Changes to a minibinder against Artemisia annua lectin 3

Target, lectin 3 from Artemisia annua (possibly a single domain of it): MAANLRLGEMSVRVGPWGGEDGSQWQYEIKADERITGYLVCANSECVYALHLNVDPKNQVLKLFGDVGGDRAPGRCDTFNFEDDEHITGFSGTYATNEAGNTYVTSLSFITNKQTYGPTGTPRGTSFLLPVTQGKFVGYFGWFSAGLSSLGAILKATL

Starting binder: MKAKKVKVKASYDKETKILTIEISLKLKDGKLIPIMTIEANPKSKPKDKKPVVEFEQKDENGKVIVRQQVIISADGEVEVREI

Structure prediction before any mutation:
């Protein structure tokens, strides 16, 4: 069995769902890190912030956006996972406004235990990504004044 | 480095609207070992035939040895494309 199971490192990027307004961003957690929760902020027009809570050391990683920001008043949801709880998918909606900009209008995160959200106001085209085998290790997308699109970064569970 | 390239299979069931992507390693005897399975729900519609999945595999030195895209058309046809 000398070399048959040598894969190196493999990652999969799924998506993104939405548009390509603004700038590309991505985040990937380290191999020894675990996502333990989310902070998601949205207003009536878009999701505009997403932060991860990550163990060890209870780190907060800003994927995009600021809680207070320069957005119109919005609302933030905080999701805290149990020790045996992990992300297994996400869902949401996106729409293009009159100016031609596309934003994610609502976002939900799915775990092995429940669905968190939606954060924001569901409107436009729906998307759903369930992952039955594989590990969520990050996200990517496009961001301007708000989130334009969201995708996932997955790794094999060997 | 000696990492083996993975094999990717993709299919789309038009009735259930589920995209299934299976990534596996082919052994010398022809046996496939599955290493990742992704199932996208019917609400996961591609826009303008843009890629739904991009994947890459790196060897032990960090060199990219596989980079492919899976694209689903609006009519449910699936294409796996090298990049």
């Amino acid at each position: 069995m000398a070399a048959n199971l040598r894969l190196g490192e493999m990652s999969v990027r799924v998506g993104p769902w939405g548009g390509e307004d603004g700038s590309q961003w991505q985040y990937e957690i380290k191999a020894d890190e675990r996502i333990t929760g989310y902070l998601v902020c949205a207003n009536s027009e878009c999701v505009y912030a997403l932060h991860l809570n990550v163990d060890p050391k209870n780190q907060v990683l800003k994927l995009f956006g600021d809680v207070g920001g320069d957005r119109a008043p919005g609302r933030c949801d905080t999701f805290n996972f149990e020790d045996d709880e992990h992300i297994t998918g996400f869902s949401g909606t996106y729409a293009t406004n009159e100016a031609g900009n596309t934003y994610v209008t609502s976002l939900s995160f799915i775990t092995n235990k429940q669905t968190y959200g939606p954060t924001g106001t569901p409107r436009g085209t729906s998307f759903l990504l369930p992952v039955t085998q594989g590990k969520f290790v990050g996200y990517f997308g496009w961001f301007s004044a708000g989130l334009s699109s969201l995708g996932a970064i997955l790794k094999a569970t060997l | 480095m000696k990492a083996k390239k993975v094999k990717v299979k993709a299919s789309y069931d038009k009735e259930t609207k589920i995209l299934t992507i299976e990534i596996s390693l082919k052994l010398k005897d022809g046996k496939l070992i599955p290493i990742m399975t992704i199932e996208a729900n019917p609400k996961s519609k591609p826009k303008d035939k843009k890629p739904v999945v991009e994947f890459e595999q790196k060897d032990e030195n960090g060199k990219v040895i596989v980079r492919q895209q899976v694209i689903i058309s609006a009519d449910g046809e699936v294409e796996v494309r090298e990049i």

All structures and outcomes here are computational predictions, judged at the binding interface, and none has been measured.

Candidate 1. The starting binder is the first reference, and the change is M36->S. This methionine, on the binder's third strand, lies against target M10, V12, L154, K155 and A156. If it became serine, predicted binding would probably be compromised. The model cannot place the variant reliably, likely because serine is too short to cover this largely nonpolar patch. M36 stays.

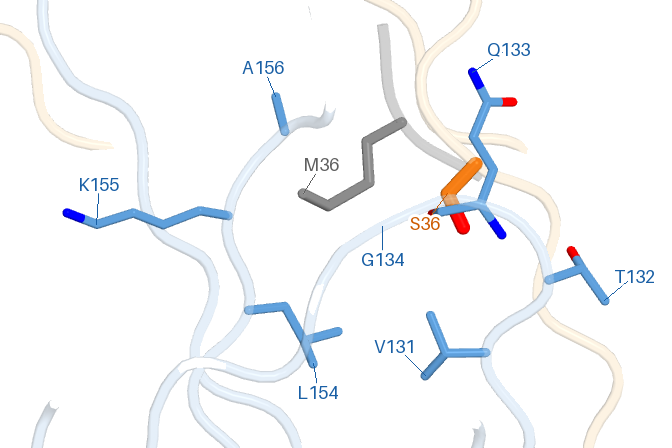
M36->S overlaid on the reference pose near target L154, K155 and A156, with the old side chain gray, the new one orange and target residues blue. Each close-up shows one of several predicted models, with close polar atoms joined by dashes; some don't hold up in repeat predictions, and the text doesn't count them.

Candidate 2. The changes are L27->K and K58->A. L27, on the second strand, grazes target L5, while K58, on the fourth, makes a backbone hydrogen bond with target E9. In the prediction, the pair seems to hurt, and both are dropped. No dependable binding mode emerges. Adding charge beside a leucine or removing it beside a glutamate could each be responsible.

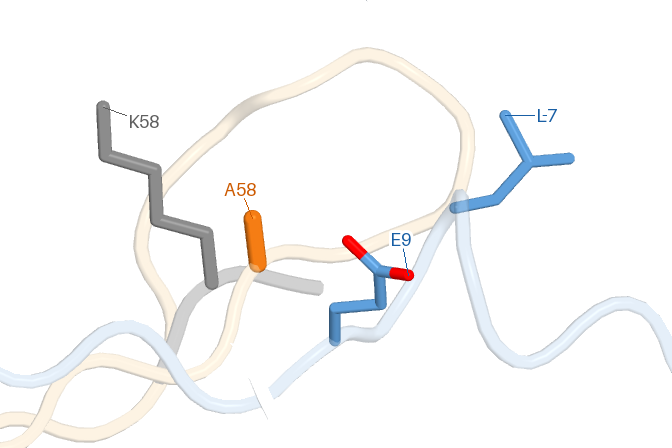
K58->A with target L7 and E9.

Candidate 3. Next come K2->E, in the N-terminal loop, and A40->I, on the third strand. The old residues only brush target R6 and P130, respectively. Note that the pair is expected to strengthen the complex, making this the new reference. E2 has no consistent partner, but I40 rests on target W17 and L129, and binder S44 gains a hydrogen bond to target W17 and contact with F127. Extra nonpolar burial by isoleucine is plausible, though neither change is tested alone.

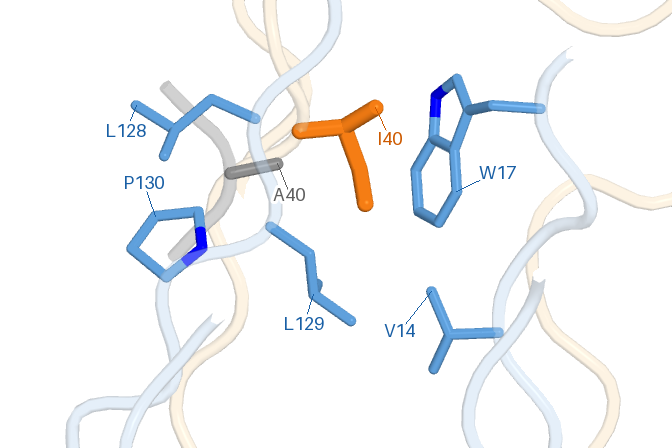
A40->I with target V14, W17, L129 and P130.

Candidate 4. M36->I is combined with E39->P, both on the third strand. In the reference, M36 contacts target M10, V12 and L154, and E39 skims target L128 and P130. With these changes, modelled binding would probably be much the same, so neither is kept. I36 covers target V12, L154, K155 and A156, and P39 meets target P130 and T132, while binder S44 loses its new contacts. Gains and losses may cancel, and isoleucine apparently supplies bulk that serine lacks.

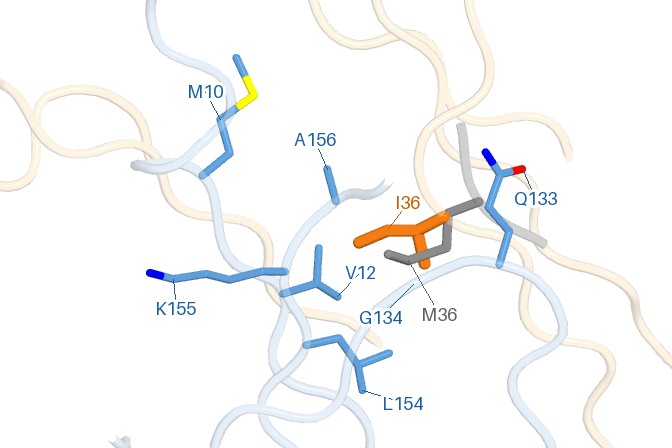
M36->I with target M10, V12, L154, K155 and A156.

Candidate 5. Both E54->D and K58->H fall on the fourth strand. E54 pairs its backbone with target R13, and K58 lightly contacts target E9. Together they seem to hurt predicted binding badly, and the reference stands. The variant has no trustworthy pose. Aspartate is shorter than glutamate and less suited to a strand, which might disturb the pairing, but the histidine could matter too.

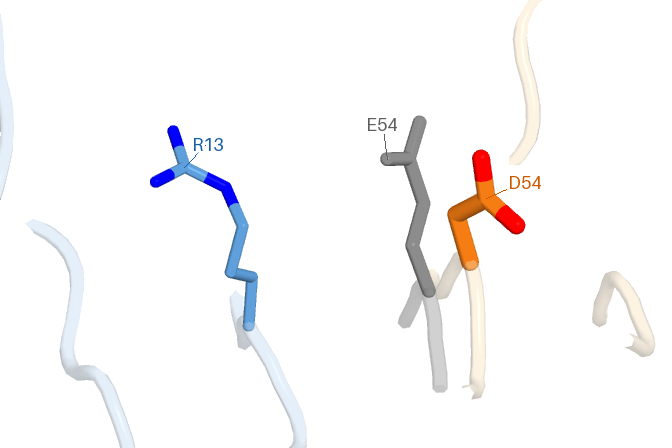
E54->D overlaid on the reference pose beside target R13.

Candidate 6. This one has E54->A and E56->D, at residues whose backbones hydrogen-bond to target R13 and S11, respectively. The pair is expected to weaken the complex greatly and is discarded. Again the binder cannot be positioned with confidence. Both replacements can still form backbone bonds, so the cause may be lower strand propensity or the loss of an acid near the target's arginine.

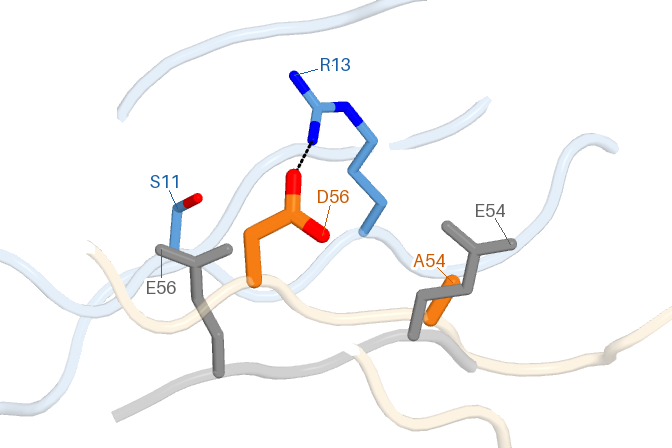
E56->D and E54->A with target S11 and R13.

Candidate 7. The single change is A3->V, in the N-terminal loop, where the alanine sits against target R6. If it were made here, predicted binding would probably suffer, so A3 stays. V3 contacts target L5 instead, as does binder Q57, while binder S44 lets go of target W17 and F127. Candidate 4 loses those S44 contacts without a net cost, so they are an incomplete explanation.

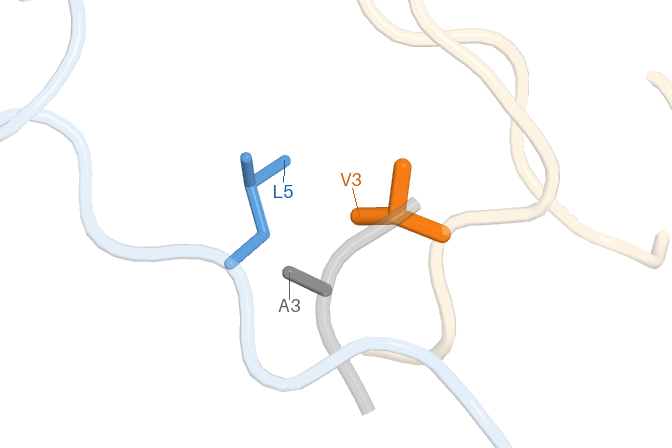
A3->V beside target L5, with the old binder overlaid on the new pose.

Candidate 8. Now E56->D is made alone, at the residue paired through its backbone with target S11. The change seems to hurt in the model and is not kept. No reliable pose results, so the contacts cannot show why. The penalty is smaller than in candidate 6, suggesting that E54->A adds its own cost there.

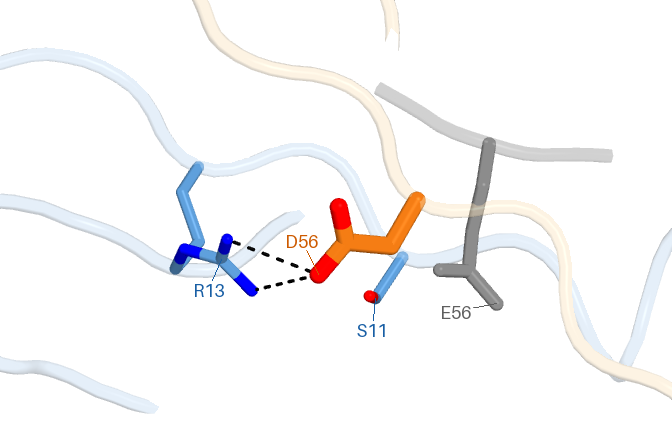
E56->D with target S11 and R13.

Candidate 9. The changes are I38->F and K45->F. I38, on the third strand, touches target L154, while K45, in the following loop, has no lasting target contact. The pair is expected to strengthen the complex and becomes the reference. The binder shifts, with F38 spanning target V12, L154, K155 and A156 and F45 just reaching target W17. Binder M36 gives up target V12 and L154 and picks up L158, and binder E39 gains a backbone bond to target T132. The ring at 38 may fill the hydrophobic patch better, but its effect is not separated from that of F45.

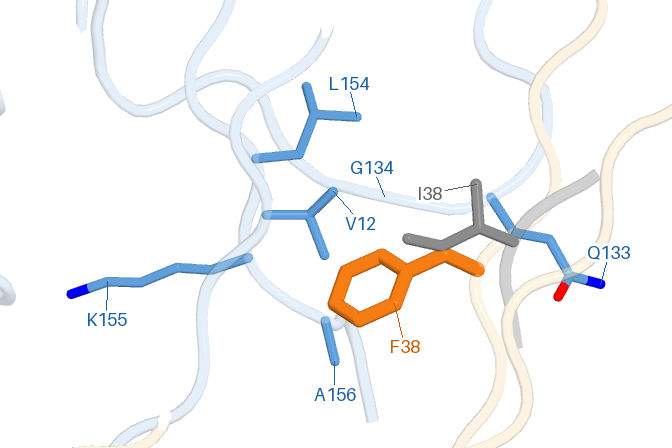
I38->F with target V12, L154, K155 and A156, the old binder overlaid on the new pose.

Candidate 10. I40->E replaces an isoleucine that now lies on target V14 and L154. With glutamate there, computed binding would probably be severely compromised, so I40 stays. The binder moves, E40 ends up against target W17, and the binder's N-terminus loses its hydrogen bonds to target R6. A carboxylate is costly to strip of water, which likely makes it a poor match for these nonpolar neighbours.

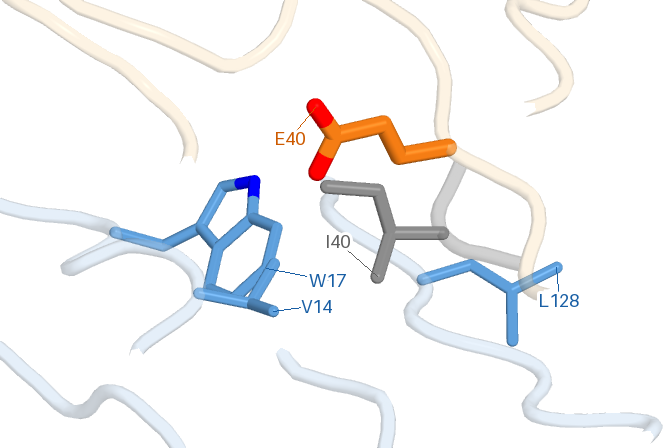
I40->E with target V14, W17 and L128, the old binder overlaid on the new pose.

Candidate 11. M36->R alters a residue currently touching target M10, A156 and L158. The change seems to do next to nothing to predicted binding, and the reference is retained. R36 keeps target A156 and L158 but not M10. With F38 covering target V12 and L154, position 36 may be exposed enough for arginine's long stem to substitute for methionine while its charge reaches water.

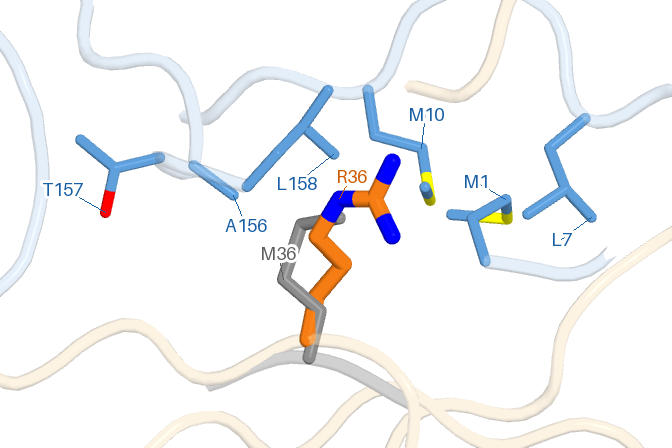
M36->R with target M10, A156, T157 and L158.

Candidate 12. E56->P returns to the fourth-strand residue that shares a backbone bond with target S11. Proline is expected to leave the complex about as strong as before, and it is not adopted. Lacking an amide hydrogen, P56 only grazes target S11. The pose shifts, and new contacts, including binder P34 to target Q133 and binder I23 to target V12, may compensate. Strand propensity alone therefore cannot explain why aspartate fares poorly here.

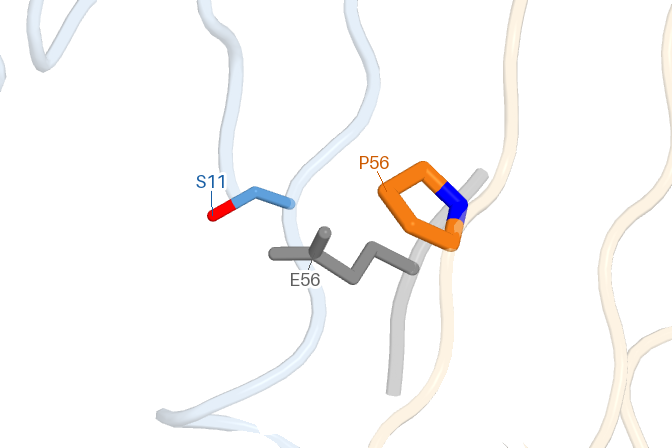
E56->P beside target S11.

Candidate 13. F38->R comes with E54->M. F38 covers target V12, L154, K155 and A156, and E54 pairs with the backbone of target R13. If both were made, modelled binding would probably drop sharply, so the reference holds. No convincing pose is found. Burying arginine in the hydrophobic patch is a likely problem, but every candidate replacing E54 has also fared very poorly, so the blame cannot be assigned.

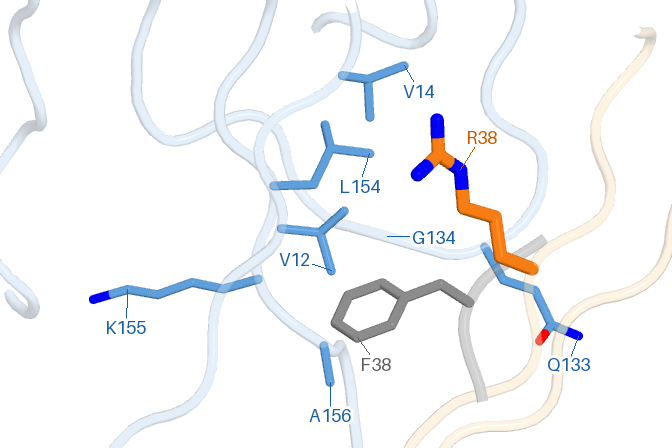
F38->R overlaid on the reference pose near target V12, V14, L154 and A156.

Candidate 14. The changes are N41->Y and Q57->F. Loop residue N41 has a backbone bond to target P130, while Q57, on the fourth strand, bonds to the backbone of target L7 and touches M10. The pair seems to make little predicted difference and is left out. Y41 has no stable contact, and F57 keeps only target M10. In the shifted pose, new bonds from binder P34 and I35 to target Q133 and T157 may offset the losses.

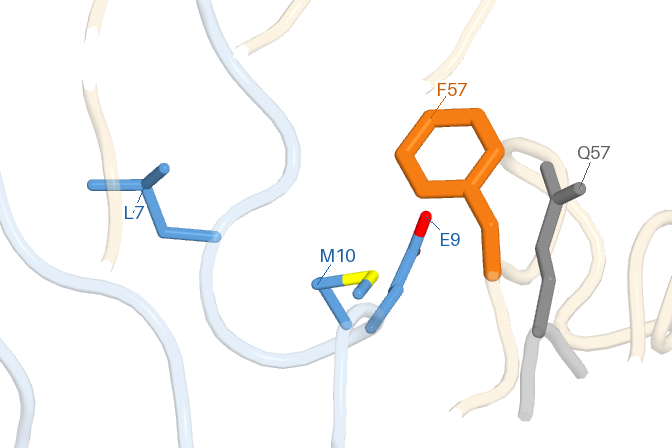
Q57->F with target L7, E9 and M10.

Candidate 15. A3->V is tried on the reference containing F38 and F45, where A3 just brushes target R6 and L7. Here it is expected to strengthen the complex greatly, and it becomes the reference. V3 itself only skims target A3 and L5, but the binder resettles. Its N-terminal bonds to target R6 disappear, while binder L25, P34 and I35 gain contacts with target M10, Q133 and A156, respectively. The benefit probably comes from the new pose. Since the same change hurts in candidate 7, it appears to depend on the surrounding sequence.

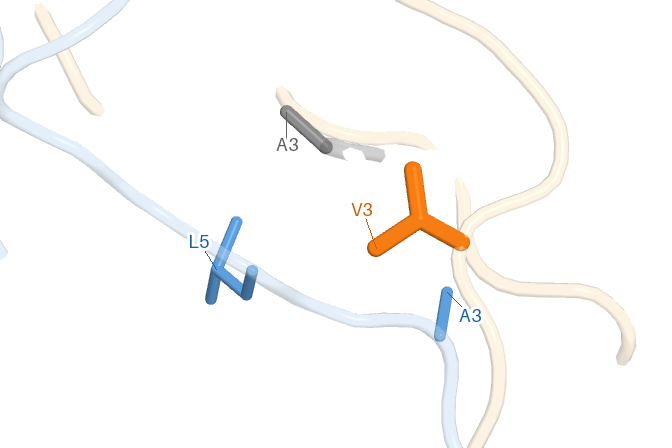
A3->V with target A3 and L5, the old binder overlaid on the new pose.

Candidate 16. T37->Q is paired with F45->T. T37, on the third strand, hydrogen-bonds to the backbone of target T132 and Q133, and F45 now lies across target G15, P16 and W17. With both changes, predicted binding would probably be heavily compromised, so neither is kept. Q37 preserves the hydrogen bonds, whereas T45 reaches only target W17. That points toward the lost ring, although glutamine may contribute.

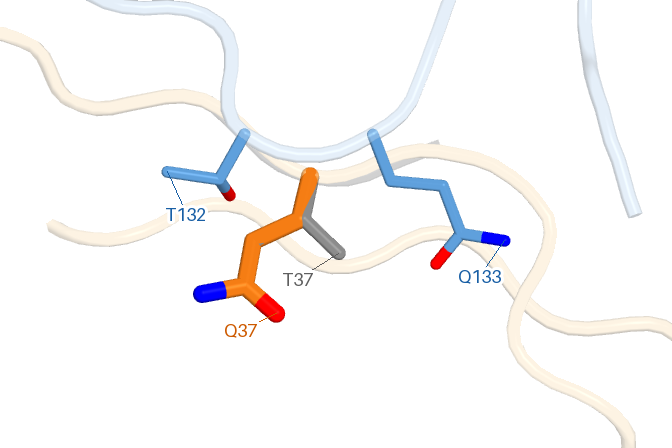
T37->Q with target T132 and Q133.

Candidate 17. I35->V and E39->P are both on the third strand. I35 touches target A156 and pairs with the backbone of T157, while E39 both contacts and backbone-bonds to target P130. The combination seems to hurt computed binding and is dropped. V35 keeps its bond and adds contacts with target L7 and M10. P39 still touches target P130 but loses the hydrogen bond, a plausible cost now that position 39 takes part in strand pairing, unlike in candidate 4.

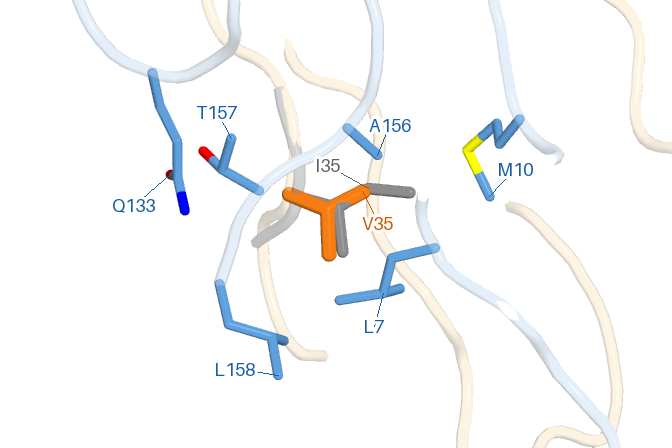
I35->V with target L7, M10, A156 and T157.

Candidate 18. Two loop residues change, S44->F and D59->L. S44 hydrogen-bonds to target W17 and Y94 and touches F127, while D59 grazes target R6 and E9. The pair is expected to weaken the complex greatly and is rejected. F44 keeps the backbone-mediated bond to target Y94 and lies on S126 and F127, but the W17 bond is gone, and binder I40 also leaves that tryptophan. L59 only skims target R6, L7 and G8. The bulky ring may disrupt the fit around target W17, though neither change is isolated.

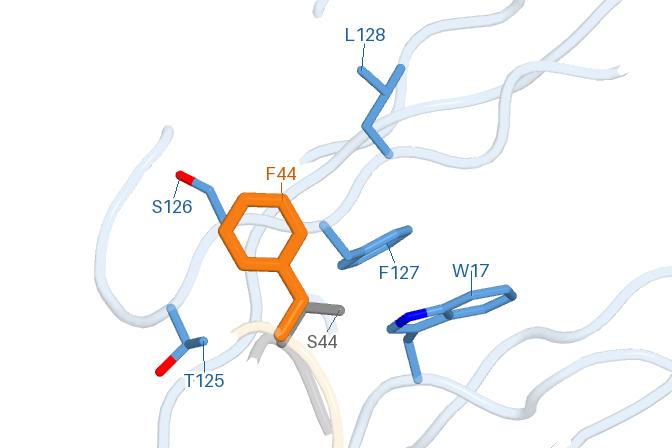
S44->F with target W17, S126 and F127.

The best design overall is candidate 15, carrying K2->E, A3->V, I38->F, A40->I and K45->F. Its interface is modelled with confidence, and it is predicted to bind far better than the starting binder.

Final binder: MEVKKVKVKASYDKETKILTIEISLKLKDGKLIPIMTFEINPKSFPKDKKPVVEFEQKDENGKVIVRQQVIISADGEVEVREI

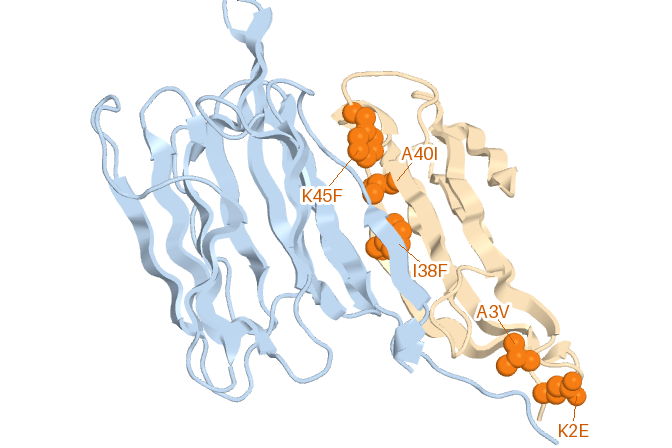
The final complex, with the target pale blue, the binder pale orange and side chains that differ from the start as orange spheres.

For this target, the predictions favor two binder strands held by backbone hydrogen bonds, with nonpolar side chains filling the surface between them. Binder V52, E54, E56 and K58 pair with target G15, R13, S11 and E9, while binder I35, T37 and E39 pair with target T157, Q133, T132 and P130.

At the centre, the models favor an aromatic at binder 38, against target V12, V14, L129, V131 and L154, and a sizeable side chain at 36, where methionine works and isoleucine or arginine appears tolerated. Around target W17, they favor a hydrophobe at binder 40, a small hydrogen-bonding residue at 44 and a ring at 45. The preferences at 38, 44 and 45 rest on paired changes, and valine at binder 3 helps only in the background containing F38 and F45.

The clearest things to avoid in the binder are serine at 36, glutamate at 40 and aspartate at 56. Paired changes also argue for keeping E54, and against arginine at 38 or proline at 39 once that backbone bonds to the target.